The target is the putative N-acetyltransferase YjcF from Pseudomonadota, and the binder is a nanobody. Residues are numbered sequentially along each chain shown.

Target sequence: MKNKLNGAWNTFDALSPRDVHDLLKLRQDVFMLEQDCLFPEIDGNDPDTEHYLLRDAETGALAGAIRLSSSDDGAVRIGRVVVAQSHRGLGLGRDLMLAGMEKARQIAPSGQVHLSAQAHLEKFYASLGFRTVSEVYLEDDIPHIDMIASH
Starting nanobody: DVQLVESGGGLVQPGGSLRLSCAASGRPVSRGVNGWFRQAPGKEREFVVAITPTGDVYDAVSLEGRFTISRDNAKNTVYLQINSLRPEDTAVYYCASAVPKGFYELDNELFYAYWGQGTLVTVSS

Predicted starting complex, target first:
Amino acid sequence: MKNKLNGAWNTFDALSPRDVHDLLKLRQDVFMLEQDCLFPEIDGNDPDTEHYLLRDAETGALAGAIRLSSSDDGAVRIGRVVVAQSHRGLGLGRDLMLAGMEKARQIAPSGQVHLSAQAHLEKFYASLGFRTVSEVYLEDDIPHIDMIASH
Amino acid sequence: DVQLVESGGGLVQPGGSLRLSCAASGRPVSRGVNGWFRQAPGKEREFVVAITPTGDVYDAVSLEGRFTISRDNAKNTVYLQINSLRPEDTAVYYCASAVPKGFYELDNELFYAYWGQGTLVTVSS
Repeated sequence: MKNKLNGAWNTFDALSPRDVHDLLKLRQDVFMLEQDCLFPEIDGNDPDTEHYLLRDAETGALAGAIRLSSSDDGAVRIGRVVVAQSHRGLGLGRDLMLAGMEKARQIAPSGQVHLSAQAHLEKFYASLGFRTVSEVYLEDDIPHIDMIASH
Repeated sequence: DVQLVESGGGLVQPGGSLRLSCAASGRPVSRGVNGWFRQAPGKEREFVVAITPTGDVYDAVSLEGRFTISRDNAKNTVYLQINSLRPEDTAVYYCASAVPKGFYELDNELFYAYWGQGTLVTVSS
């Protein structure tokens, strides 16, 4: 029986110490340990961004998270989309992206949402309303494209 | 630069077993998400099983654990062991690989960047 999931947006300063611990542990477990990829996951930007934490309503486990930042020019950037190993196969990645796009609409109703995607994910992000706006480029030898969604 | 070649398909009897191989080149299998998908005649391609770089395994619940993924890093090869074969397992089986960087979904074929050409498994009645 699948438990209900509760999501909430928080500024960094509104996160409890437990929330911060759980968030960083999830990102470490997935982005660095599971993906076997050494990079500065804690990049200094978390204090100035907003965080969506998706929790299992019965156990309190952090099932997924997404980070959202905005700039003075009205651009919104979504990143750090992550789903816990225990909650995969449920379509939560799409749910996290939809939550991020709705939040972006609320804070920058005439702005655009930006992301950098691995090139083969173009169809996935297109299904969420993004369109490609760059040529393919390499980041860490992996093909990427820039994509934008408008409200 | 990444190439995947499946082998080991063929005709098998119901209740039998078969082991498929996916020989990879261009990237170590130990550093990717490796998955198996299948497409039965007249159906959409469906997820079977995947293994992460850390060795964690995800399988489709509907397949009742009859499908086991493994890898041999020295041979740069991923395997699919299929047990207790049924006629409905008749399909073209594809191996696939994803770069495990950033966001990905293990059971969504859109997240796999590299694909083999497939190997046919036929389970006779």

Everything below, structures and effects on affinity alike, was computed by modelling the complex and judging its interface; nothing was measured.

## Design 1: F103→L/F111→W

Both mutations fell in CDR3. F103 packed against the target's V81, G93 and F124. F111 packed against the target's L121 and F124, and its backbone hydrogen-bonded to H120. The pair is expected to reduce affinity, so the start remained the running best. Neither new side chain could be placed reliably, so the contacts don't explain the result. A smaller L103 and a bulkier W111 may simply suit this hydrophobic patch less well.

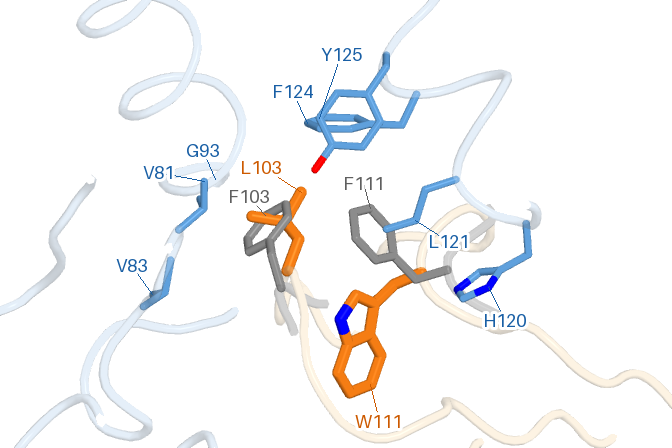
Close-up of F103→L/F111→W, with the old side chains in gray, the new ones in orange and target residues including V81, G93, L121 and F124 in blue. In every panel, a dashed line is a polar contact in that particular model; the text follows the consensus of the predictions, so the two can differ.

## Design 2: K101→V/Y104→W/L106→P/L110→E

All four mutations were in CDR3. K101 formed a salt bridge with the target's D140, packed on I142 and made a backbone hydrogen bond to Q118. Y104 hydrogen-bonded to the target's E34 and packed on Q35. L106 only grazed R88, while L110 packed on K123 and F124. Together the changes are expected to enhance affinity greatly, and this became the running best. V101 now packed on the target's Q118 and L121, W104 and P106 both packed on R88, and E110 lay lightly against a patch that includes K123. The backbone of G102 also paired with that of the target's V83. The broad aromatic face of W104 probably suits the long side chain of R88, though four mutations arrived together and none can claim the gain.

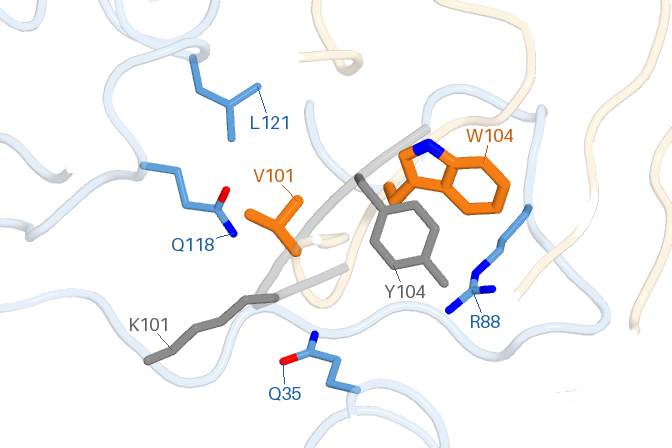
Close-up of K101→V/Y104→W, with the old binder laid onto the new pose and the target's Q35, R88, Q118 and L121 drawn.

## Design 3: G102→W/W104→D

In the running best, G102 in CDR3 paired through its backbone with the target's V83, and nearby W104 packed on R88. Replacing both is expected to reduce affinity severely, and the running best stood. No reliable placement emerged for either new residue, so any reason is tentative. D104 would bring a charge opposite to that of R88, but it lacks tryptophan's aromatic surface.

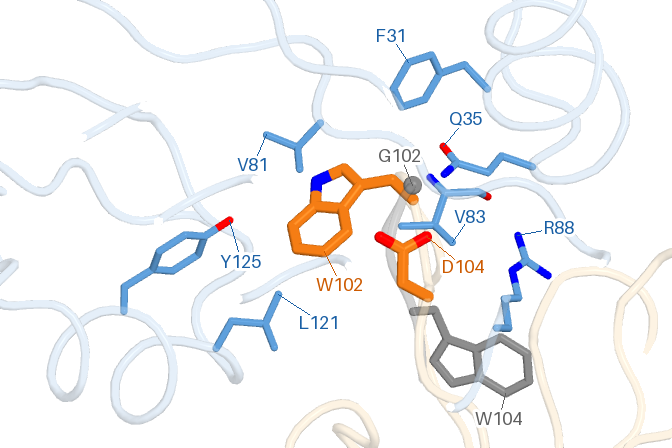
Close-up of G102→W/W104→D, with the variant laid onto the earlier design's pose and target residues including F31, V81, V83 and R88 drawn.

## Design 4: T52→Y/E105→D/F111→L/A113→G

T52, in CDR2, packed on the target's E34. The other three were in CDR3: the side chain of E105 hydrogen-bonded to the backbone of G89, L90, G91 and L92, F111 packed on L121 and F124, and A113 packed on H120. The set is expected to reduce affinity by a wide margin, leaving the running best in place. D105 reached the backbone of only G89 and G91, Y52 made faint contacts, and G113 merely brushed H120. L111 kept both of its neighbors. Aspartate is shorter than glutamate, which may explain the thinner hydrogen bonding, but V99 also lost its contacts with Q118 and I142.

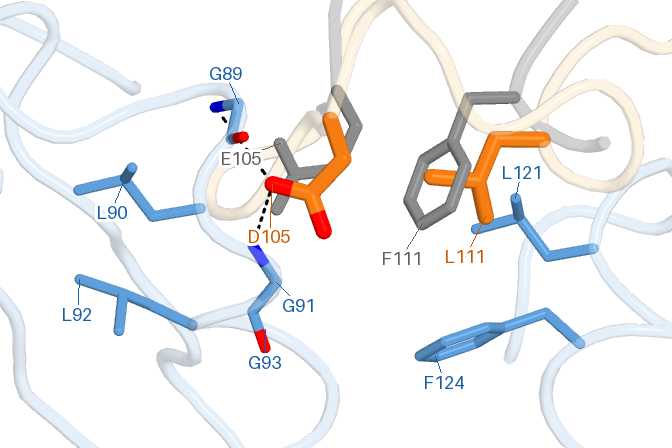
Close-up of E105→D/F111→L, with target residues G89 through G93, L121 and F124 drawn.

## Design 5: D56→E/Y58→V

Both residues sit in CDR2. D56 lay close to the target's E34, a pairing of like charges. The side chain of Y58 hydrogen-bonded to the backbone of Q85, and its ring packed on R88. The double mutation is expected to reduce affinity, and the running best was kept. E56 made only weak contact with Q85, and V58 held nothing steadily. Valine has neither the hydroxyl nor the aromatic ring of tyrosine, a likely part of the loss. W104 also came away from R88.

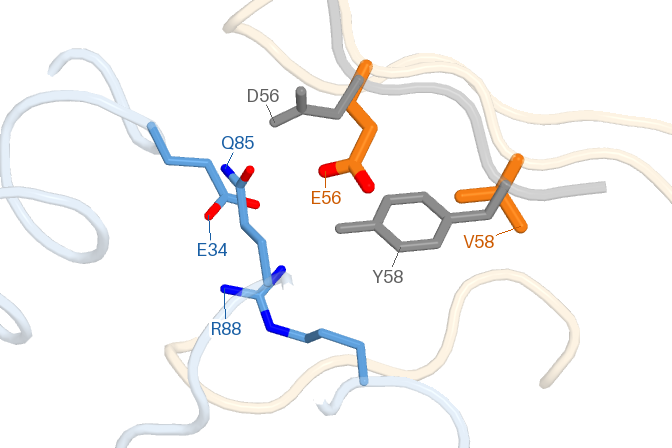
Close-up of D56→E/Y58→V, with the target's E34, Q85 and R88 drawn.

## Design 6: T54→I/D56→Q/Y58→K/P100→D

Three mutations were in CDR2, where T54 packed on the target's E34, and D56 and Y58 made the contacts just described. The fourth was in CDR3, where the backbone of P100 hydrogen-bonded to Q35. A large reduction in affinity is expected, so the running best did not change. I54 still packed on E34, Q56 only skimmed Q85 and R88, and K58 found no lasting partner. D100 packed on Q35 but lay near E34, and repulsion between the two negative charges probably contributed.

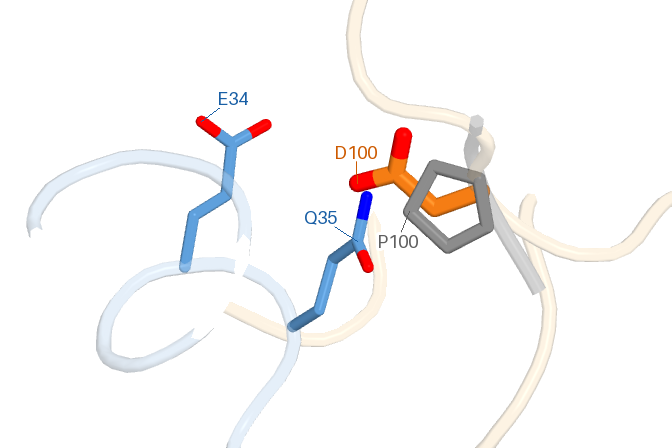
Close-up of P100→D, with the target's E34 and Q35 drawn.

## Design 7: T52→V/Y58→I

This CDR2 pair replaced T52, which packed on the target's E34, and Y58, which held the Q85 backbone and R88. It is expected to reduce affinity strongly, and the running best remained. V52 still packed on E34, whereas I58 had no steady contact. Like valine, isoleucine cannot supply tyrosine's polar group or aromatic ring, which plausibly accounts for some of the damage.

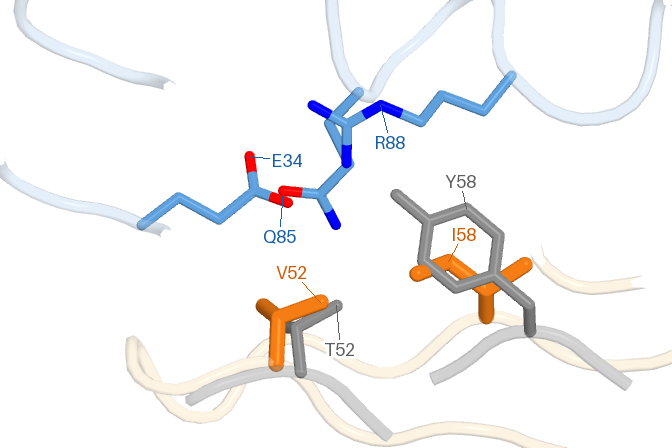
Close-up of T52→V/Y58→I, with the target's E34, Q85 and R88 drawn.

## Design 8: A98→F/V101→K/W104→Y/E110→L

All four positions were in CDR3. A98 had no steady contact, V101 packed on the target's Q118 and L121, W104 packed on R88, and E110 lay lightly near K123 and F124. Affinity is expected to be essentially unchanged, and the running best was retained. F98 brushed H120, K101 kept only Q118, Y104 still packed on R88, and L110 packed firmly on K123 and F124. T54 gained a hydrogen bond to Q85, while Y58 lost its bond to that residue's backbone. Gains and losses may roughly have cancelled.

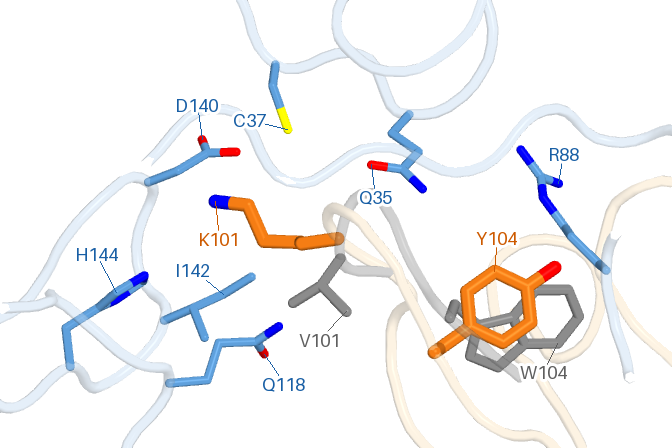
Close-up of V101→K/W104→Y, with target residues including Q35, R88, Q118 and D140 drawn.

## Design 9: T54→V/G102→S/E110→L/Y114→R

T54 in CDR2 packed on the target's E34. In CDR3, G102 paired with the V83 backbone, E110 touched the K123 and F124 area lightly, and Y114 grazed P143. The combination is expected to reduce affinity greatly, and the running best held. S102 kept the V83 pairing, packed on F31 and V82, and hydrogen-bonded through its side chain to the backbone of V81. L110 packed on K123 and F124, but V54 barely met Q85, R114 touched nothing steadily, and V99 lost Q118 and I142. The contacts do not single out a cause.

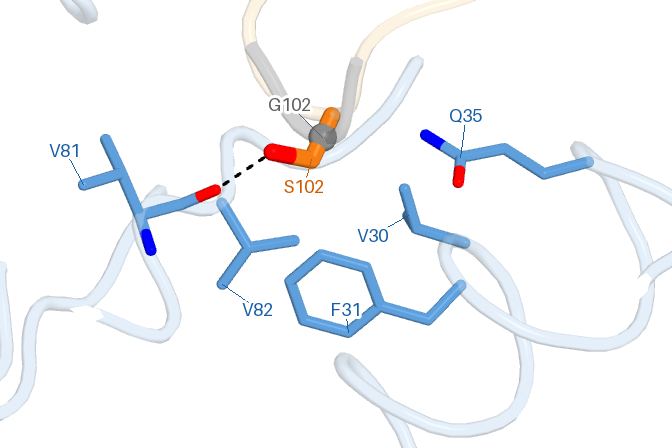
Close-up of G102→S, with the target's V30, F31, Q35, V81 and V82 drawn.

## Design 10: G32→N/V57→I/V101→K/E110→L

G32 in CDR1 and V57 in CDR2 had no steady contact with the target. In CDR3, V101 packed on Q118 and L121, and E110 lay lightly near K123. A large loss of affinity is expected, so the running best stayed. None of the new side chains could be placed with confidence, and the contacts offer no explanation.

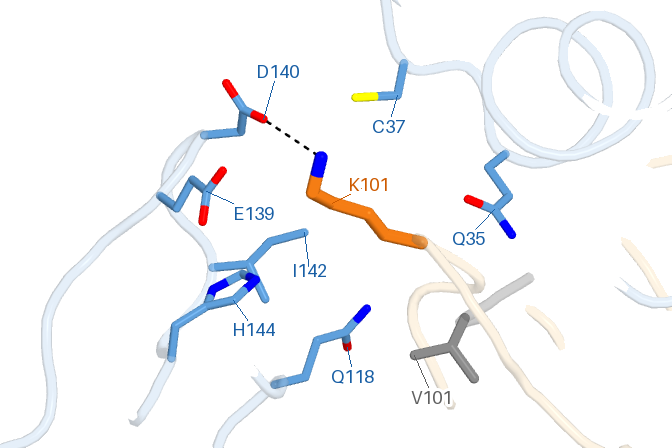
Close-up of V101→K, with target residues including Q35, Q118, D140 and I142 drawn.

## Design 11: T52→G/N108→S

T52 in CDR2 packed on the target's E34, while N108 in CDR3 touched nothing steadily. This pair is expected to enhance affinity, and it became the running best. Neither G52 nor S108 contacted the target. The visible changes were at neighboring positions: D56 packed on Q85 and formed a salt bridge with R88, and T54 hydrogen-bonded to Q85, although Y58 lost its bond to the Q85 backbone. The smaller glycine may have given D56 room to meet its opposite charge, but the two mutations were not tested apart.

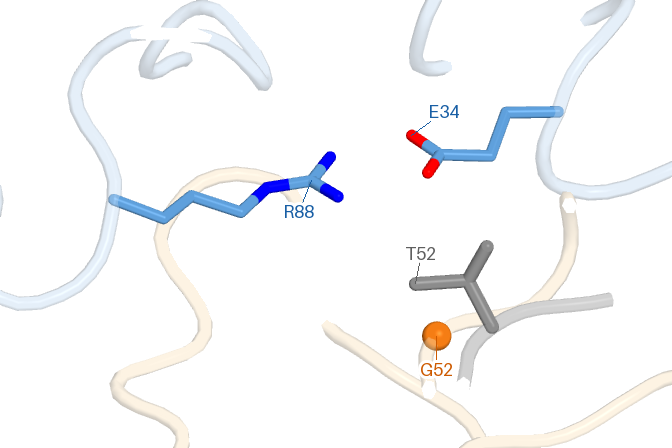
Close-up of T52→G, with the target's E34 and R88 drawn.

## Design 12: V57→T/W104→Y

V57 in CDR2 had no steady contact, and W104 in CDR3 packed on the target's R88. The change is expected to reduce affinity greatly, and the running best was unaffected. T57 still touched nothing. Y104 packed on R88 and also hydrogen-bonded to it, but D56 lost its salt bridge with that same arginine. Losing this charge pair probably cost more than the new bond returned.

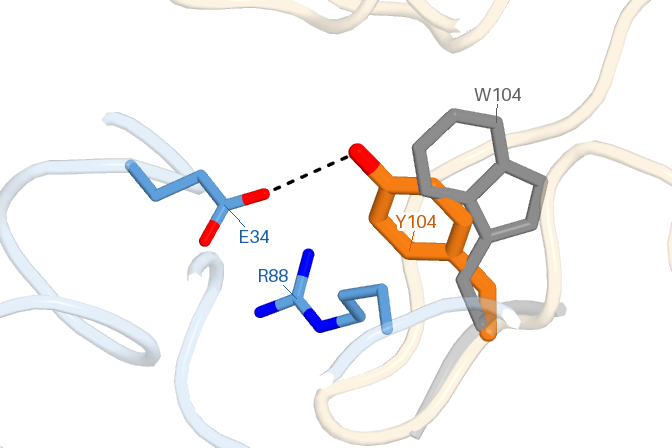
Close-up of W104→Y, with the target's E34 and R88 drawn.

## Design 13: V99→A/V101→K/W104→Y/E110→L

In this CDR3 set, V99 packed on the target's I142 and made a backbone hydrogen bond to Q118. V101 packed on Q118 and L121, W104 on R88, and E110 on F124. Affinity is expected to fall sharply, so the running best was kept. The new side chains had no dependable placement. Alanine would offer I142 less hydrophobic surface than valine, but the model cannot confirm that this mattered.

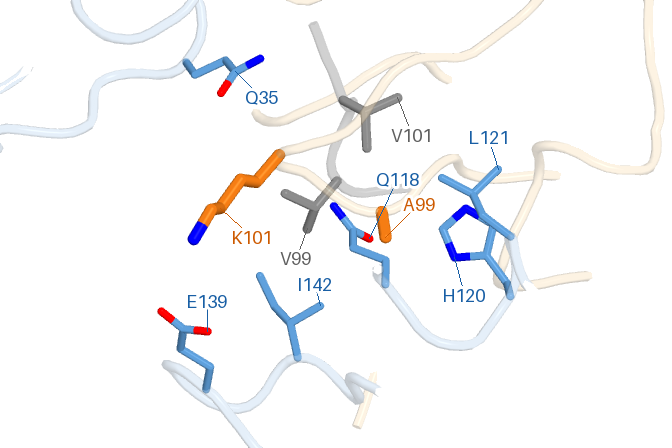
Close-up of V99→A/V101→K, with the variant laid onto the earlier design's pose and target residues including Q118, L121 and I142 drawn.

## Design 14: P100→L/V101→T/G102→L/A113→V

These four CDR3 residues each touched the target: P100 packed on Q35 and bonded to it through its backbone, V101 packed on Q118 and L121, G102 paired with the V83 backbone, and A113 packed on H120. The set is expected to reduce affinity drastically, and the running best survived. Again, no placement could be trusted. Added bulk at G102 is one possible culprit, unproven here.

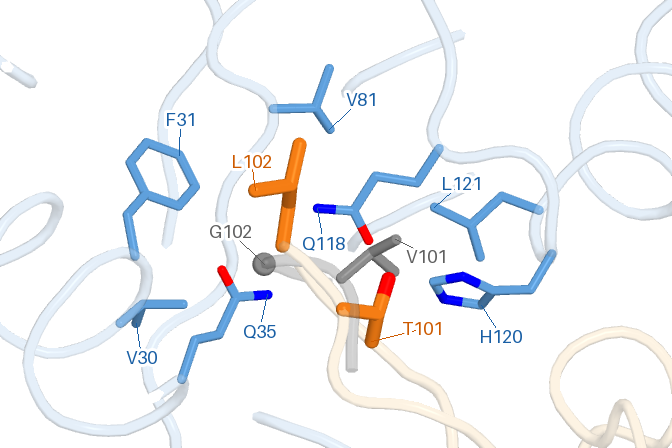
Close-up of V101→T/G102→L, with target residues including F31, V81, Q118 and L121 drawn.

## Design 15: P53→N/V101→L

P53 in CDR2 packed on the target's E34, and V101 in CDR3 packed on Q118 and L121. A large drop in affinity is expected, with no change to the running best. N53 stayed on E34 and added a side-chain hydrogen bond to its backbone. L101 kept L121 but lost Q118, and D56 lost its salt bridge with R88. That missing charge pair is a likely contributor.

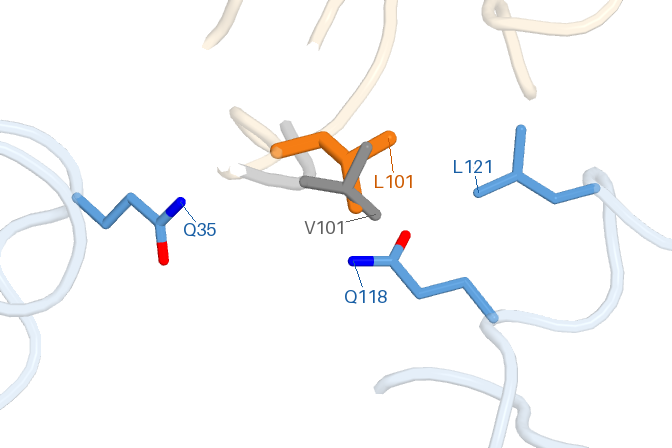
Close-up of V101→L, with the target's Q35, Q118 and L121 drawn.

## Design 16: D56→E/G102→W

D56 in CDR2 packed on the target's Q85 and bridged to R88, while G102 in CDR3 paired with the V83 backbone. The double mutation is expected to reduce affinity, and the running best stood. W102 kept the V83 pairing and packed on V30, F31, F39, R80 and V82. E56 held Q85 but not R88, and R31 in CDR1 lost its salt bridge with D36. The new hydrophobic contact probably did not repay two lost charge pairs.

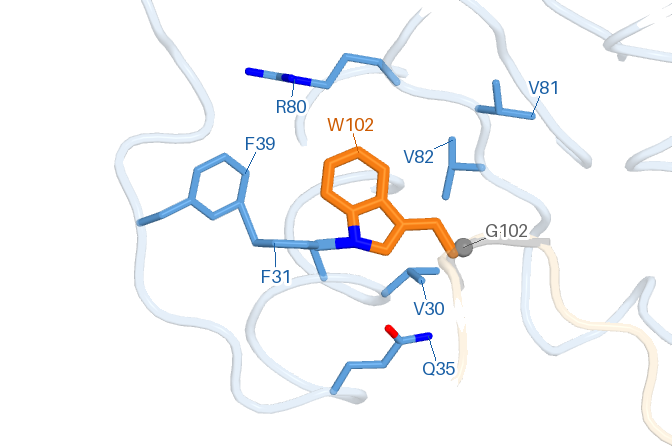
Close-up of G102→W, with target residues including V30, F31, F39 and V82 drawn.

## Design 17: Y58→K/V101→S

Y58 in CDR2 packed on the target's R88, and V101 in CDR3 packed on Q118 and L121. Their replacement is expected to reduce affinity, so the running best was not displaced. The side chain of K58 hydrogen-bonded to the G89 backbone, and the backbone of S101 to Q35. D56 lost its salt bridge with R88, and V99 moved from I142 to H120. Small, polar serine gave up valine's hydrophobic contact, a plausible part of the cost.

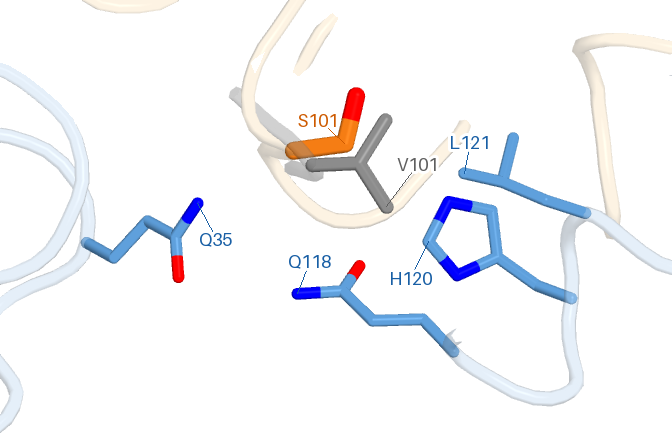
Close-up of V101→S, with the target's Q35, Q118, H120 and L121 drawn.

## The best design

The strongest prediction belonged to design 11, which carries T52→G/N108→S on top of the four mutations from design 2. It is expected to bind far more tightly than the start.

Final nanobody: DVQLVESGGGLVQPGGSLRLSCAASGRPVSRGVNGWFRQAPGKEREFVVAIGPTGDVYDAVSLEGRFTISRDNAKNTVYLQINSLRPEDTAVYYCASAVPVGFWEPDSEEFYAYWGQGTLVTVSS

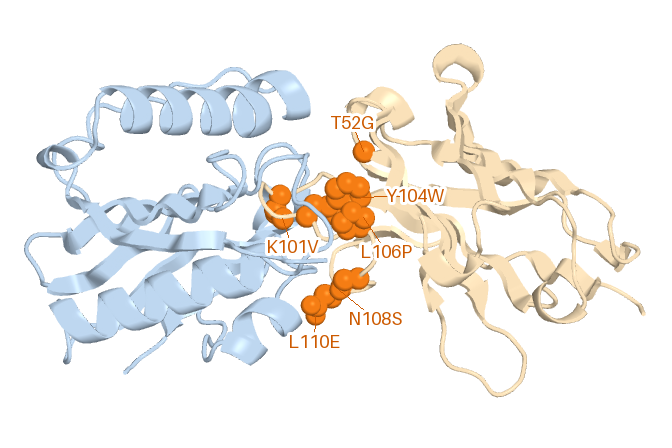
The whole final complex, with the target in pale blue, the binder in pale orange and the side chains that differ from the start as orange spheres.

## What this target wants from a binder

The predictions favor a CDR3 that meets the target's hydrophobic patch with aromatic side chains at 103 and 111: F103 against V81, V83, G93 and F124, and F111 against L121 and F124. Beside them, valine looks best at 101. Lysine there broke even once among other changes, while threonine, leucine and serine all appeared in weaker designs. G102 pairs with the V83 backbone, and every design with a larger residue there fared worse, even when it gained contacts. E105 should stay long enough to hydrogen-bond along the backbone from G89 to L92.

R88 appears to want a broad aromatic neighbor and a negative charge, supplied by W104 and D56. Tyrosine at 104 kept the packing but gave mixed results, and glutamate or glutamine at 56 never accompanied a gain. Y58 adds an aromatic ring, which valine, isoleucine and lysine could not replace. Across the interface, R31 answers D36. Glycine at 52 accompanied an improvement, while valine and tyrosine there did not.

The predictions advise against another negative charge near E34, as with D100, and against trading the R88 salt bridge for extra contacts elsewhere. Position 110 is less settled: glutamate came with the large gain, yet leucine packed better and once broke even. Because mutations always came in groups, these are preferences to test singly, not established rules.